# Reshaping a nanobody against the strands of YabP

The surface this nanobody covers on YabP, a sporulation protein from Eubacteriales, is made mostly of strands, with acidic side chains beside a hydrophobic patch. Every structure and binding outcome here is a computed prediction, with nothing measured.

Target sequence: MSDEFNKKKHTFFMANRETAEISGVTDVDSFNEEEITAVTDYGEMMIKGSGLQVEALDLETGVLKIGGNVAAVVYTERKVSKSKFGRLFS

Starting nanobody: QVQLVESGGGLVQAGGSLRLSCAASGSIFSNNPAGWYRQAPGKQRELVAAINPDGMTIYADSVKGRFTLSRDNAKNTVYLQMNSLKPEDTAVYYCNVRLSGRYWGQGTQVTVSS

A model of the two together, with the target as the first chain:
Amino acid sequence: MSDEFNKKKHTFFMANRETAEISGVTDVDSFNEEEITAVTDYGEMMIKGSGLQVEALDLETGVLKIGGNVAAVVYTERKVSKSKFGRLFS
Amino acid sequence: QVQLVESGGGLVQAGGSLRLSCAASGSIFSNNPAGWYRQAPGKQRELVAAINPDGMTIYADSVKGRFTLSRDNAKNTVYLQMNSLKPEDTAVYYCNVRLSGRYWGQGTQVTVSS
């Protein structure tokens, strides 16, 4: 069981900038042929490129597989992982 | 103000079908990503299917090949056609749209009996 004290383990593997397997994925926020953004407990992982497609999305295990041409991978920090725990007071 | 109204949930036997609908105020779905999430008891809310304005769809593996998301921009509605339903699909299903934030409907219960 994942709980509030433990972040879901996150890994990133890429082969030939053509395929990638990402674990620890809890959601997909943005998706098109140029950008796919995976939500993880370690930040939002933005994958930029061309011809991008989601080949598999297993949210029970948290695995996202993508294909296409990958040009960049960028993480951005996110706030509290529960979307609005702080929202309870605002 | 965004308003999303889900419908189409219910009780169905395993192997059956349901069609969920989500009607929006205004022409939101033609310009914004939208989709369906579900939350089963004791689990986190999870993405089931989503569509972007260009028509690209993504599906969770657990529903791929069984569920079909579609959009009717003239009716400001997205649909989730759920075929070959399994007890594991039992959950509250939520419609979602992504504008400057995420907007959610009230949810509709889907119960699949064995």

Numbering runs sequentially along each chain, without an antibody scheme, and substitutions are always in the nanobody. Initially, its CDR2 loop covers target Phe31, while its CDR3 arginines meet target Asp27 and Asp29. Each candidate is built on, and compared with, the current lead, beginning with this design.

## Met56 to Ala, Arg98 to Gly

Where alanine stands in place of Met56 and glycine in place of Arg98, predicted affinity falls sharply. No reliable pose emerges. Met56 in CDR2 rests against target Phe31 and Asn32, and Arg98 in CDR3 hydrogen-bonds to the backbone of target Val28 and Asp29. Such small replacements probably cannot reach those partners.

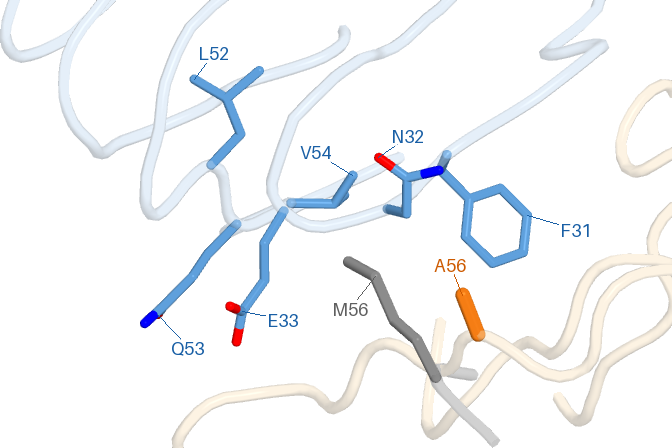
Alanine in place of Met56 near target Phe31 and Asn32, with the old side chain gray, the new one orange and target residues blue. Each close-up shows one of several predicted models, with close polar atoms joined by dashes; the text follows the consensus of the predictions, so the two can differ.

## Ile51 to Leu, Ile58 to Asn

Here leucine in place of Ile51 and asparagine in place of Ile58 are examined. Predicted binding is greatly diminished, and the complex is uncertain. Within CDR2, Ile51 only grazes target Phe31, but Ile58 nestles among target Val28, Phe31 and Val54. A polar amide plausibly suits that oily patch poorly.

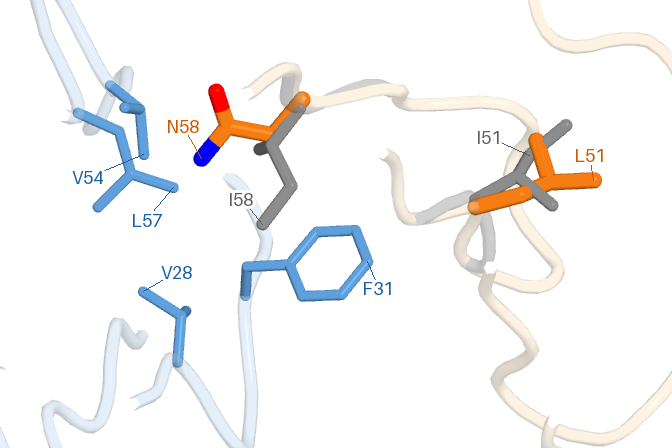
Asn58 and Leu51 overlaid on the lead's pose, near target Val28, Phe31 and Val54.

## Asn52 to Gln, Tyr59 to Trp, Arg102 to Ser

Together, glutamine in place of Asn52, tryptophan in place of Tyr59 and serine in place of Arg102 push predicted binding far downward. The model finds no convincing arrangement. Asn52 hydrogen-bonds to the backbone of target Phe31, Tyr59 brushes target Leu57, and Arg102 forms salt bridges with target Asp27 and Asp29. Serine cannot supply that charge, though all three substitutions may contribute.

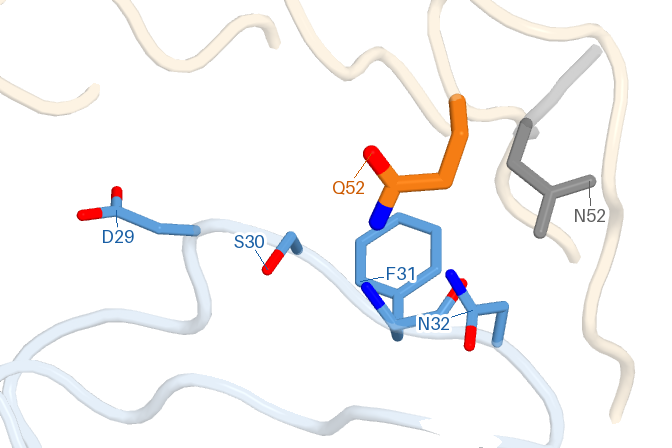
Glutamine in place of Asn52 beside target Ser30, Phe31 and Asn32.

## Asn32 to Tyr, Asn52 to Asp, Ile58 to Leu

Once we have tyrosine in place of Asn32, aspartate in place of Asn52 and leucine in place of Ile58, the nanobody is predicted to bind more weakly. Tyr32 in CDR1 gains only a glancing contact, and Asp52 keeps the backbone hydrogen bond. Leu58 retains target Val54 but loses Val28 and Phe31. The pose also shifts, pulling framework Tyr37 off target Asp27, so the cause is hard to locate.

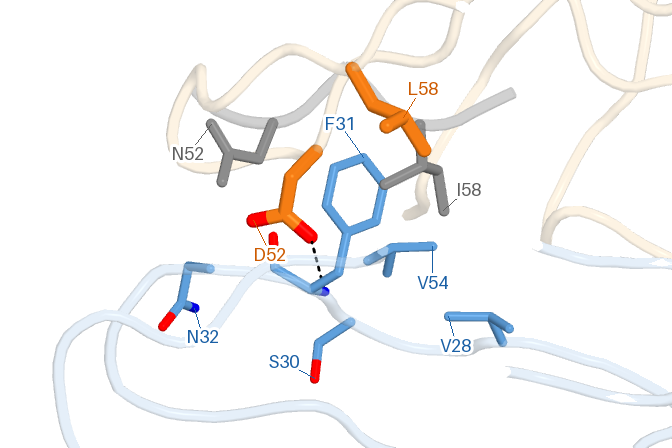
Asp52 and Leu58 with target Val28, Phe31 and Val54.

## Phe29 to Leu, Pro33 to Asp

With leucine in place of Phe29 and aspartate in place of Pro33, predicted affinity climbs steeply. This becomes the current lead. Neither CDR1 position had a stable target contact, and now Asp33 just skims target Asp29, Ser30 and Phe31. The nanobody's Arg98 trades its hydrogen bond to target Val28 for a salt bridge with Asp29. The benefit may be indirect, and neither substitution can claim it alone.

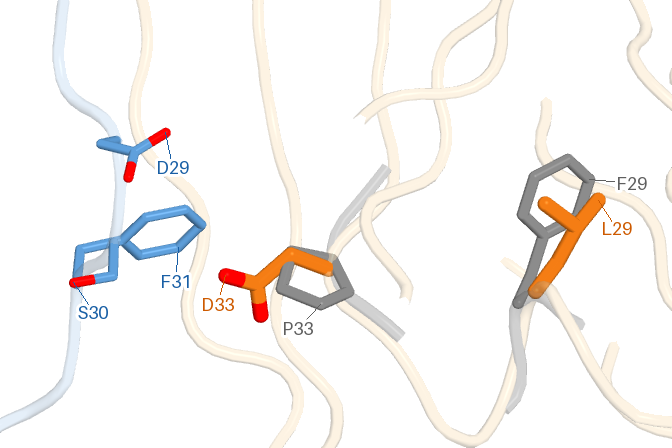
Asp33 and Leu29, shown with target Asp29, Ser30 and Phe31.

## Met56 to Asp, Arg102 to Thr

Next come aspartate in place of Met56 and threonine in place of Arg102. Predicted binding is much reduced, with no trustworthy pose. Methionine's flexible, nonpolar cover for target Phe31 gives way to a short acid, and threonine cannot replace the salt bridges to target Asp27 and Asp29. Either could be costly.

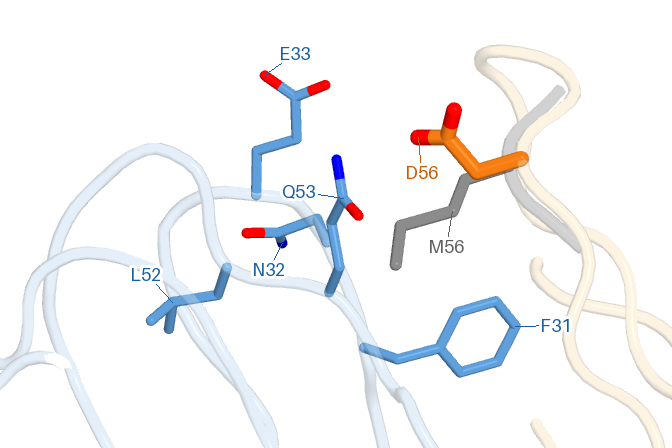
Asp56 overlaid on the lead's pose, near target Phe31, Asn32 and Glu33.

## Ala34 to Ser, Asp54 to Gly, Thr57 to Ile

Serine in place of Ala34, glycine in place of Asp54 and isoleucine in place of Thr57 push predicted binding upward. All three carry forward in the new lead. None of these CDR1 and CDR2 positions holds a steady target contact before or after, so contacts leave the gain unexplained. Shedding a negative charge near an acidic surface is one possibility.

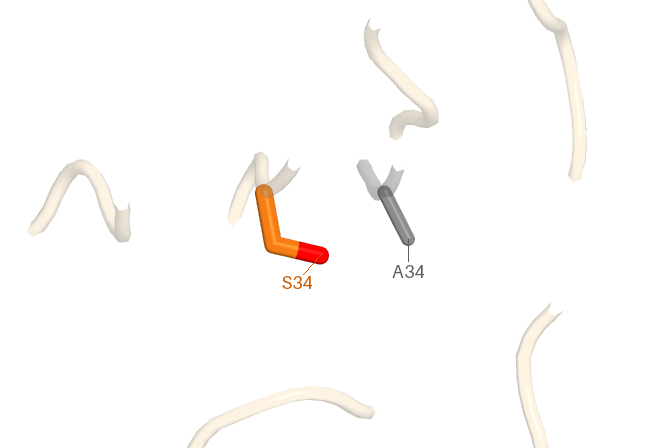
Serine in place of Ala34, with no target residue close enough to draw.

## Tyr59 to Val, Arg98 to Thr

Once valine is introduced in place of Tyr59 and threonine in place of Arg98, the modelled nanobody becomes a weaker binder. Position 59 still brushes target Leu57. Short, neutral Thr98 loses the salt bridge, hydrogen bond and packing with target Asp29, making it the likelier cause.

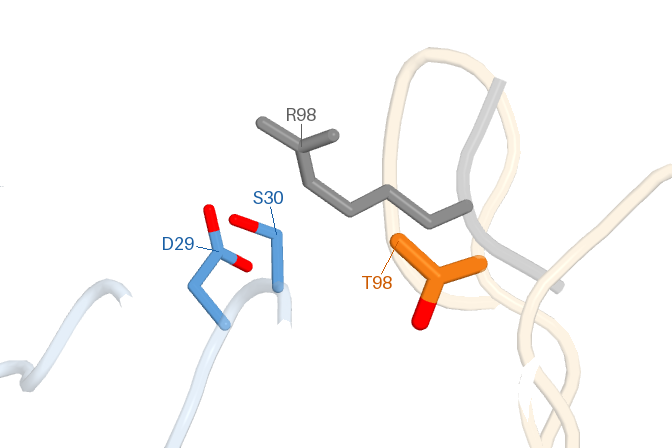
Threonine in place of Arg98 near target Asp29 and Ser30.

## Asp33 to Pro, Met56 to Asn, Arg98 to Tyr

Where proline stands in place of Asp33, asparagine in place of Met56 and tyrosine in place of Arg98, expected affinity plunges. The pose cannot be established. The substitutions restore the original proline, put a shorter, polar group where methionine met target Phe31, and remove a positive partner for target Asp29. Their effects cannot be separated.

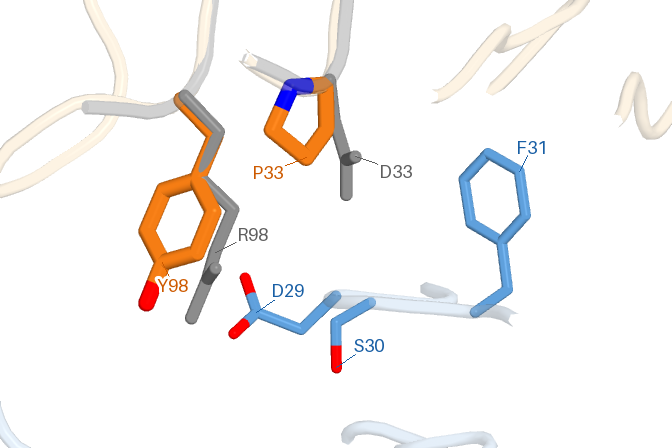
Tyr98 and Pro33 overlaid on the lead's pose, near target Asp29, Ser30 and Phe31.

## Arg98 to Glu, Tyr103 to Lys

Here the candidate has glutamate in place of Arg98 and lysine in place of Tyr103. Predicted binding is diminished. The salt bridge with target Asp29 becomes an encounter between two negative charges, which probably repel. Position 103 in CDR3 has no lasting target contact with either side chain.

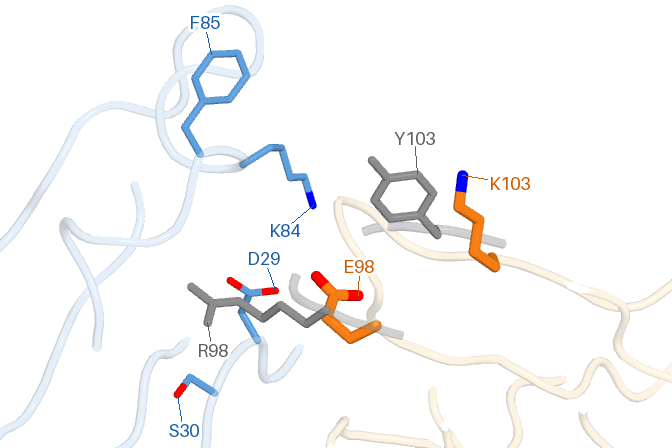
Glu98 and Lys103 with target Asp29, Ser30, Lys84 and Phe85.

## Ile51 to Thr, Tyr103 to Asn

Threonine in place of Ile51 and asparagine in place of Tyr103 drive computed binding steeply downward. The contacts do not explain this: Thr51 still grazes target Phe31, Asn103 stays unengaged, and the nanobody's Arg98 even gains a salt bridge to target Asp27. The larger original residues might support the nanobody's own structure.

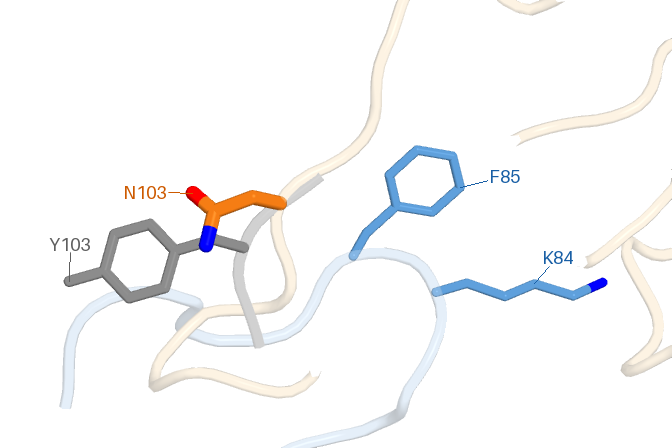
Asparagine in place of Tyr103 near target Lys84 and Phe85.

## Asp33 to Ser, Gly101 to Leu

With serine in place of Asp33 and leucine in place of Gly101, the nanobody is predicted to be neither tighter nor weaker, and the lead stands. Ser33 keeps only a faint touch on target Phe31. In CDR3, Leu101 leans on target Lys82, whereas glycine skimmed Arg87. An acid at position 33 appears dispensable.

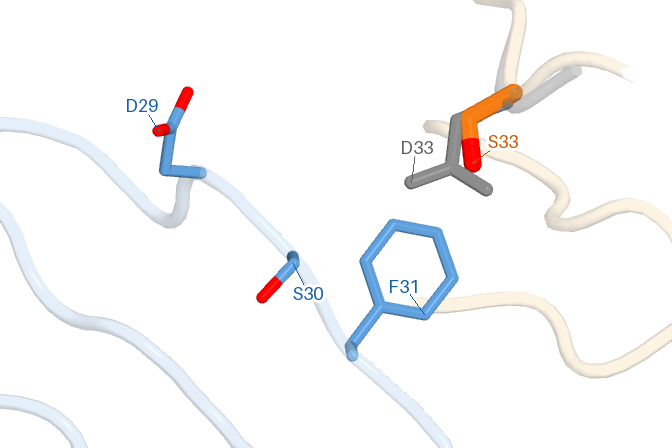
Serine in place of Asp33 beside target Asp29, Ser30 and Phe31.

## Asp33 to Arg, Ser100 to Glu

Where arginine stands in place of Asp33 and glutamate in place of Ser100, predicted affinity is roughly preserved. The lead stays. Arg33 hydrogen-bonds to the backbone of target Val28 and Asp29 and lies against Phe31, but the nanobody's Arg98 loses its hydrogen bond and packing with Asp29. The arginines may simply be trading roles. Glu100 drops a marginal contact with target Arg87.

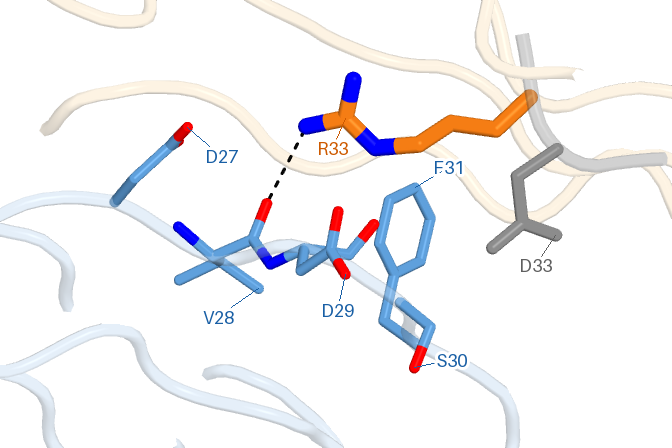
Arginine in place of Asp33 alongside target Val28, Asp29 and Phe31.

## Ser100 to Asp, Tyr103 to Trp

Now aspartate in place of Ser100 and tryptophan in place of Tyr103 are examined. Predicted binding is essentially unaffected, so neither is kept. Asp100 gives up a light touch on target Arg87, while Trp103 begins to brush target Leu88 and Phe89. These peripheral contacts seem to count for little.

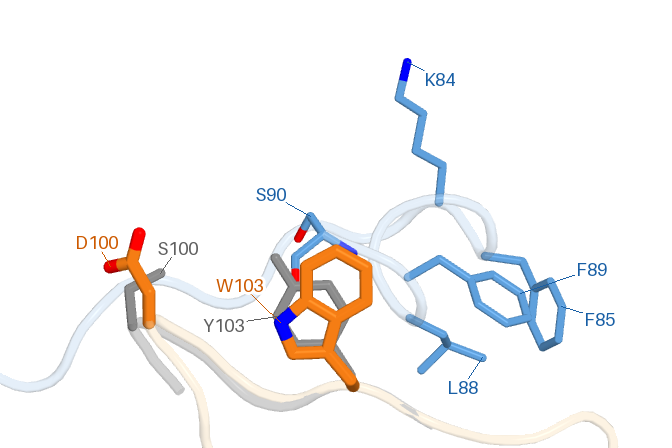
Trp103 and Asp100 with target Phe85, Leu88 and Phe89.

## Asp33 to Gly, Arg98 to Tyr

Glycine in place of Asp33 and tyrosine in place of Arg98 push predicted binding far downward. Both positions lose their hold on the target, including the salt bridge to Asp29. Uncharged tyrosine is the natural suspect, although glycine may also loosen CDR1.

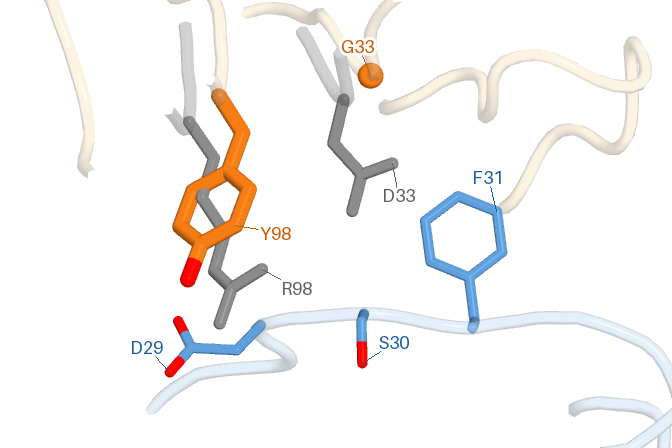
Tyr98 and Gly33 near target Asp29, Ser30 and Phe31.

## Ala50 to Leu, Ile58 to Phe

Once leucine is in place of Ala50 and phenylalanine in place of Ile58, the modelled nanobody becomes a far weaker binder. In CDR2, Leu50 still meets target Phe31, and Phe58 still meets target Val28, Phe31 and Val54. However, the nanobody's Arg98 loses its salt bridge to target Asp29. The added bulk may disturb an already snug fit.

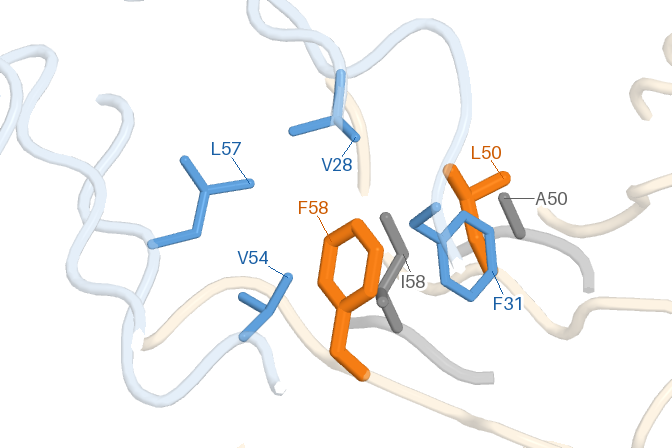
Phe58 and Leu50 with target Val28, Phe31 and Val54.

## Ile51 to Met, Ile58 to Leu

With methionine in place of Ile51 and leucine in place of Ile58, predicted affinity slips. Met51 still only grazes target Phe31, while Leu58 keeps all of isoleucine's partners and adds target Leu57. No lost contact explains the decline, though isoleucine's branching may suit one or both sites better.

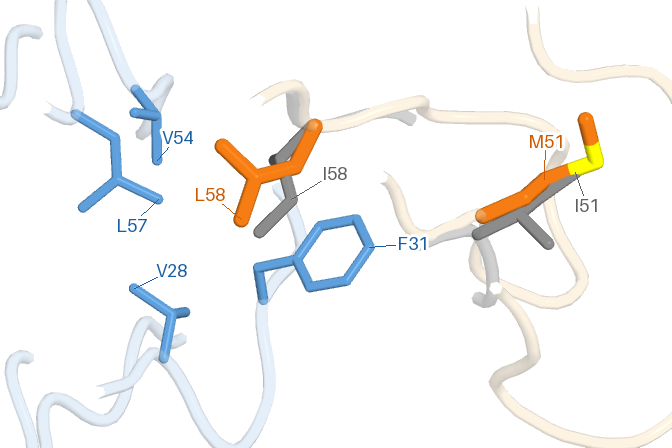
Leu58 and Met51 with target Val28, Phe31, Val54 and Leu57.

## What YabP wants from a binder

The best design carries Leu29, Asp33, Ser34, Gly54 and Ile57. It is predicted to bind far better than the start, with a confidently modelled interface.

Final nanobody: QVQLVESGGGLVQAGGSLRLSCAASGSILSNNDSGWYRQAPGKQRELVAAINPGGMIIYADSVKGRFTLSRDNAKNTVYLQMNSLKPEDTAVYYCNVRLSGRYWGQGTQVTVSS

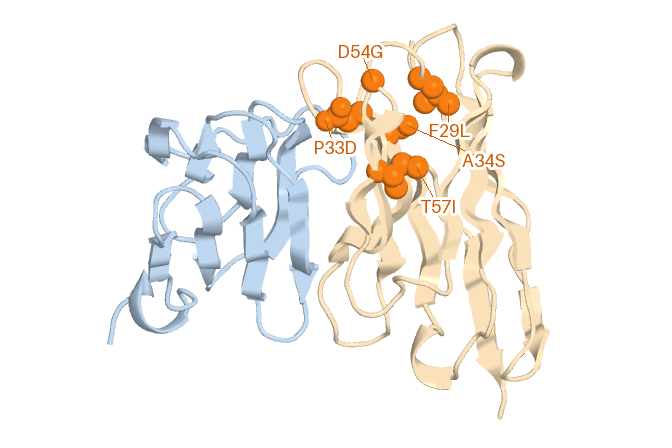
The final complex, with the target pale blue, the nanobody pale orange and substituted side chains as orange spheres.

The predictions favor long, positive side chains at nanobody positions 98 and 102, where arginines pair with target Asp29 and, for Arg102, Asp27 too. Around target Phe31 they favor closely fitted nonpolar residues: small Ala50, flexible Met56 and branched Ile58. Three hydrogen-bonding residues complete the nanobody's interface, with Asn52 and framework Asp61 meeting the backbone of target Phe31 and Leu57, and Tyr37 meeting target Asp27.

Nanobody positions 33, 100 and 101 tolerate some variety. Since substitutions always come in groups, individual blame remains an inference, but the predictions argue against removing either arginine, shrinking Met56, replacing Ile51, or adding polarity or bulk at the hydrophobic patch.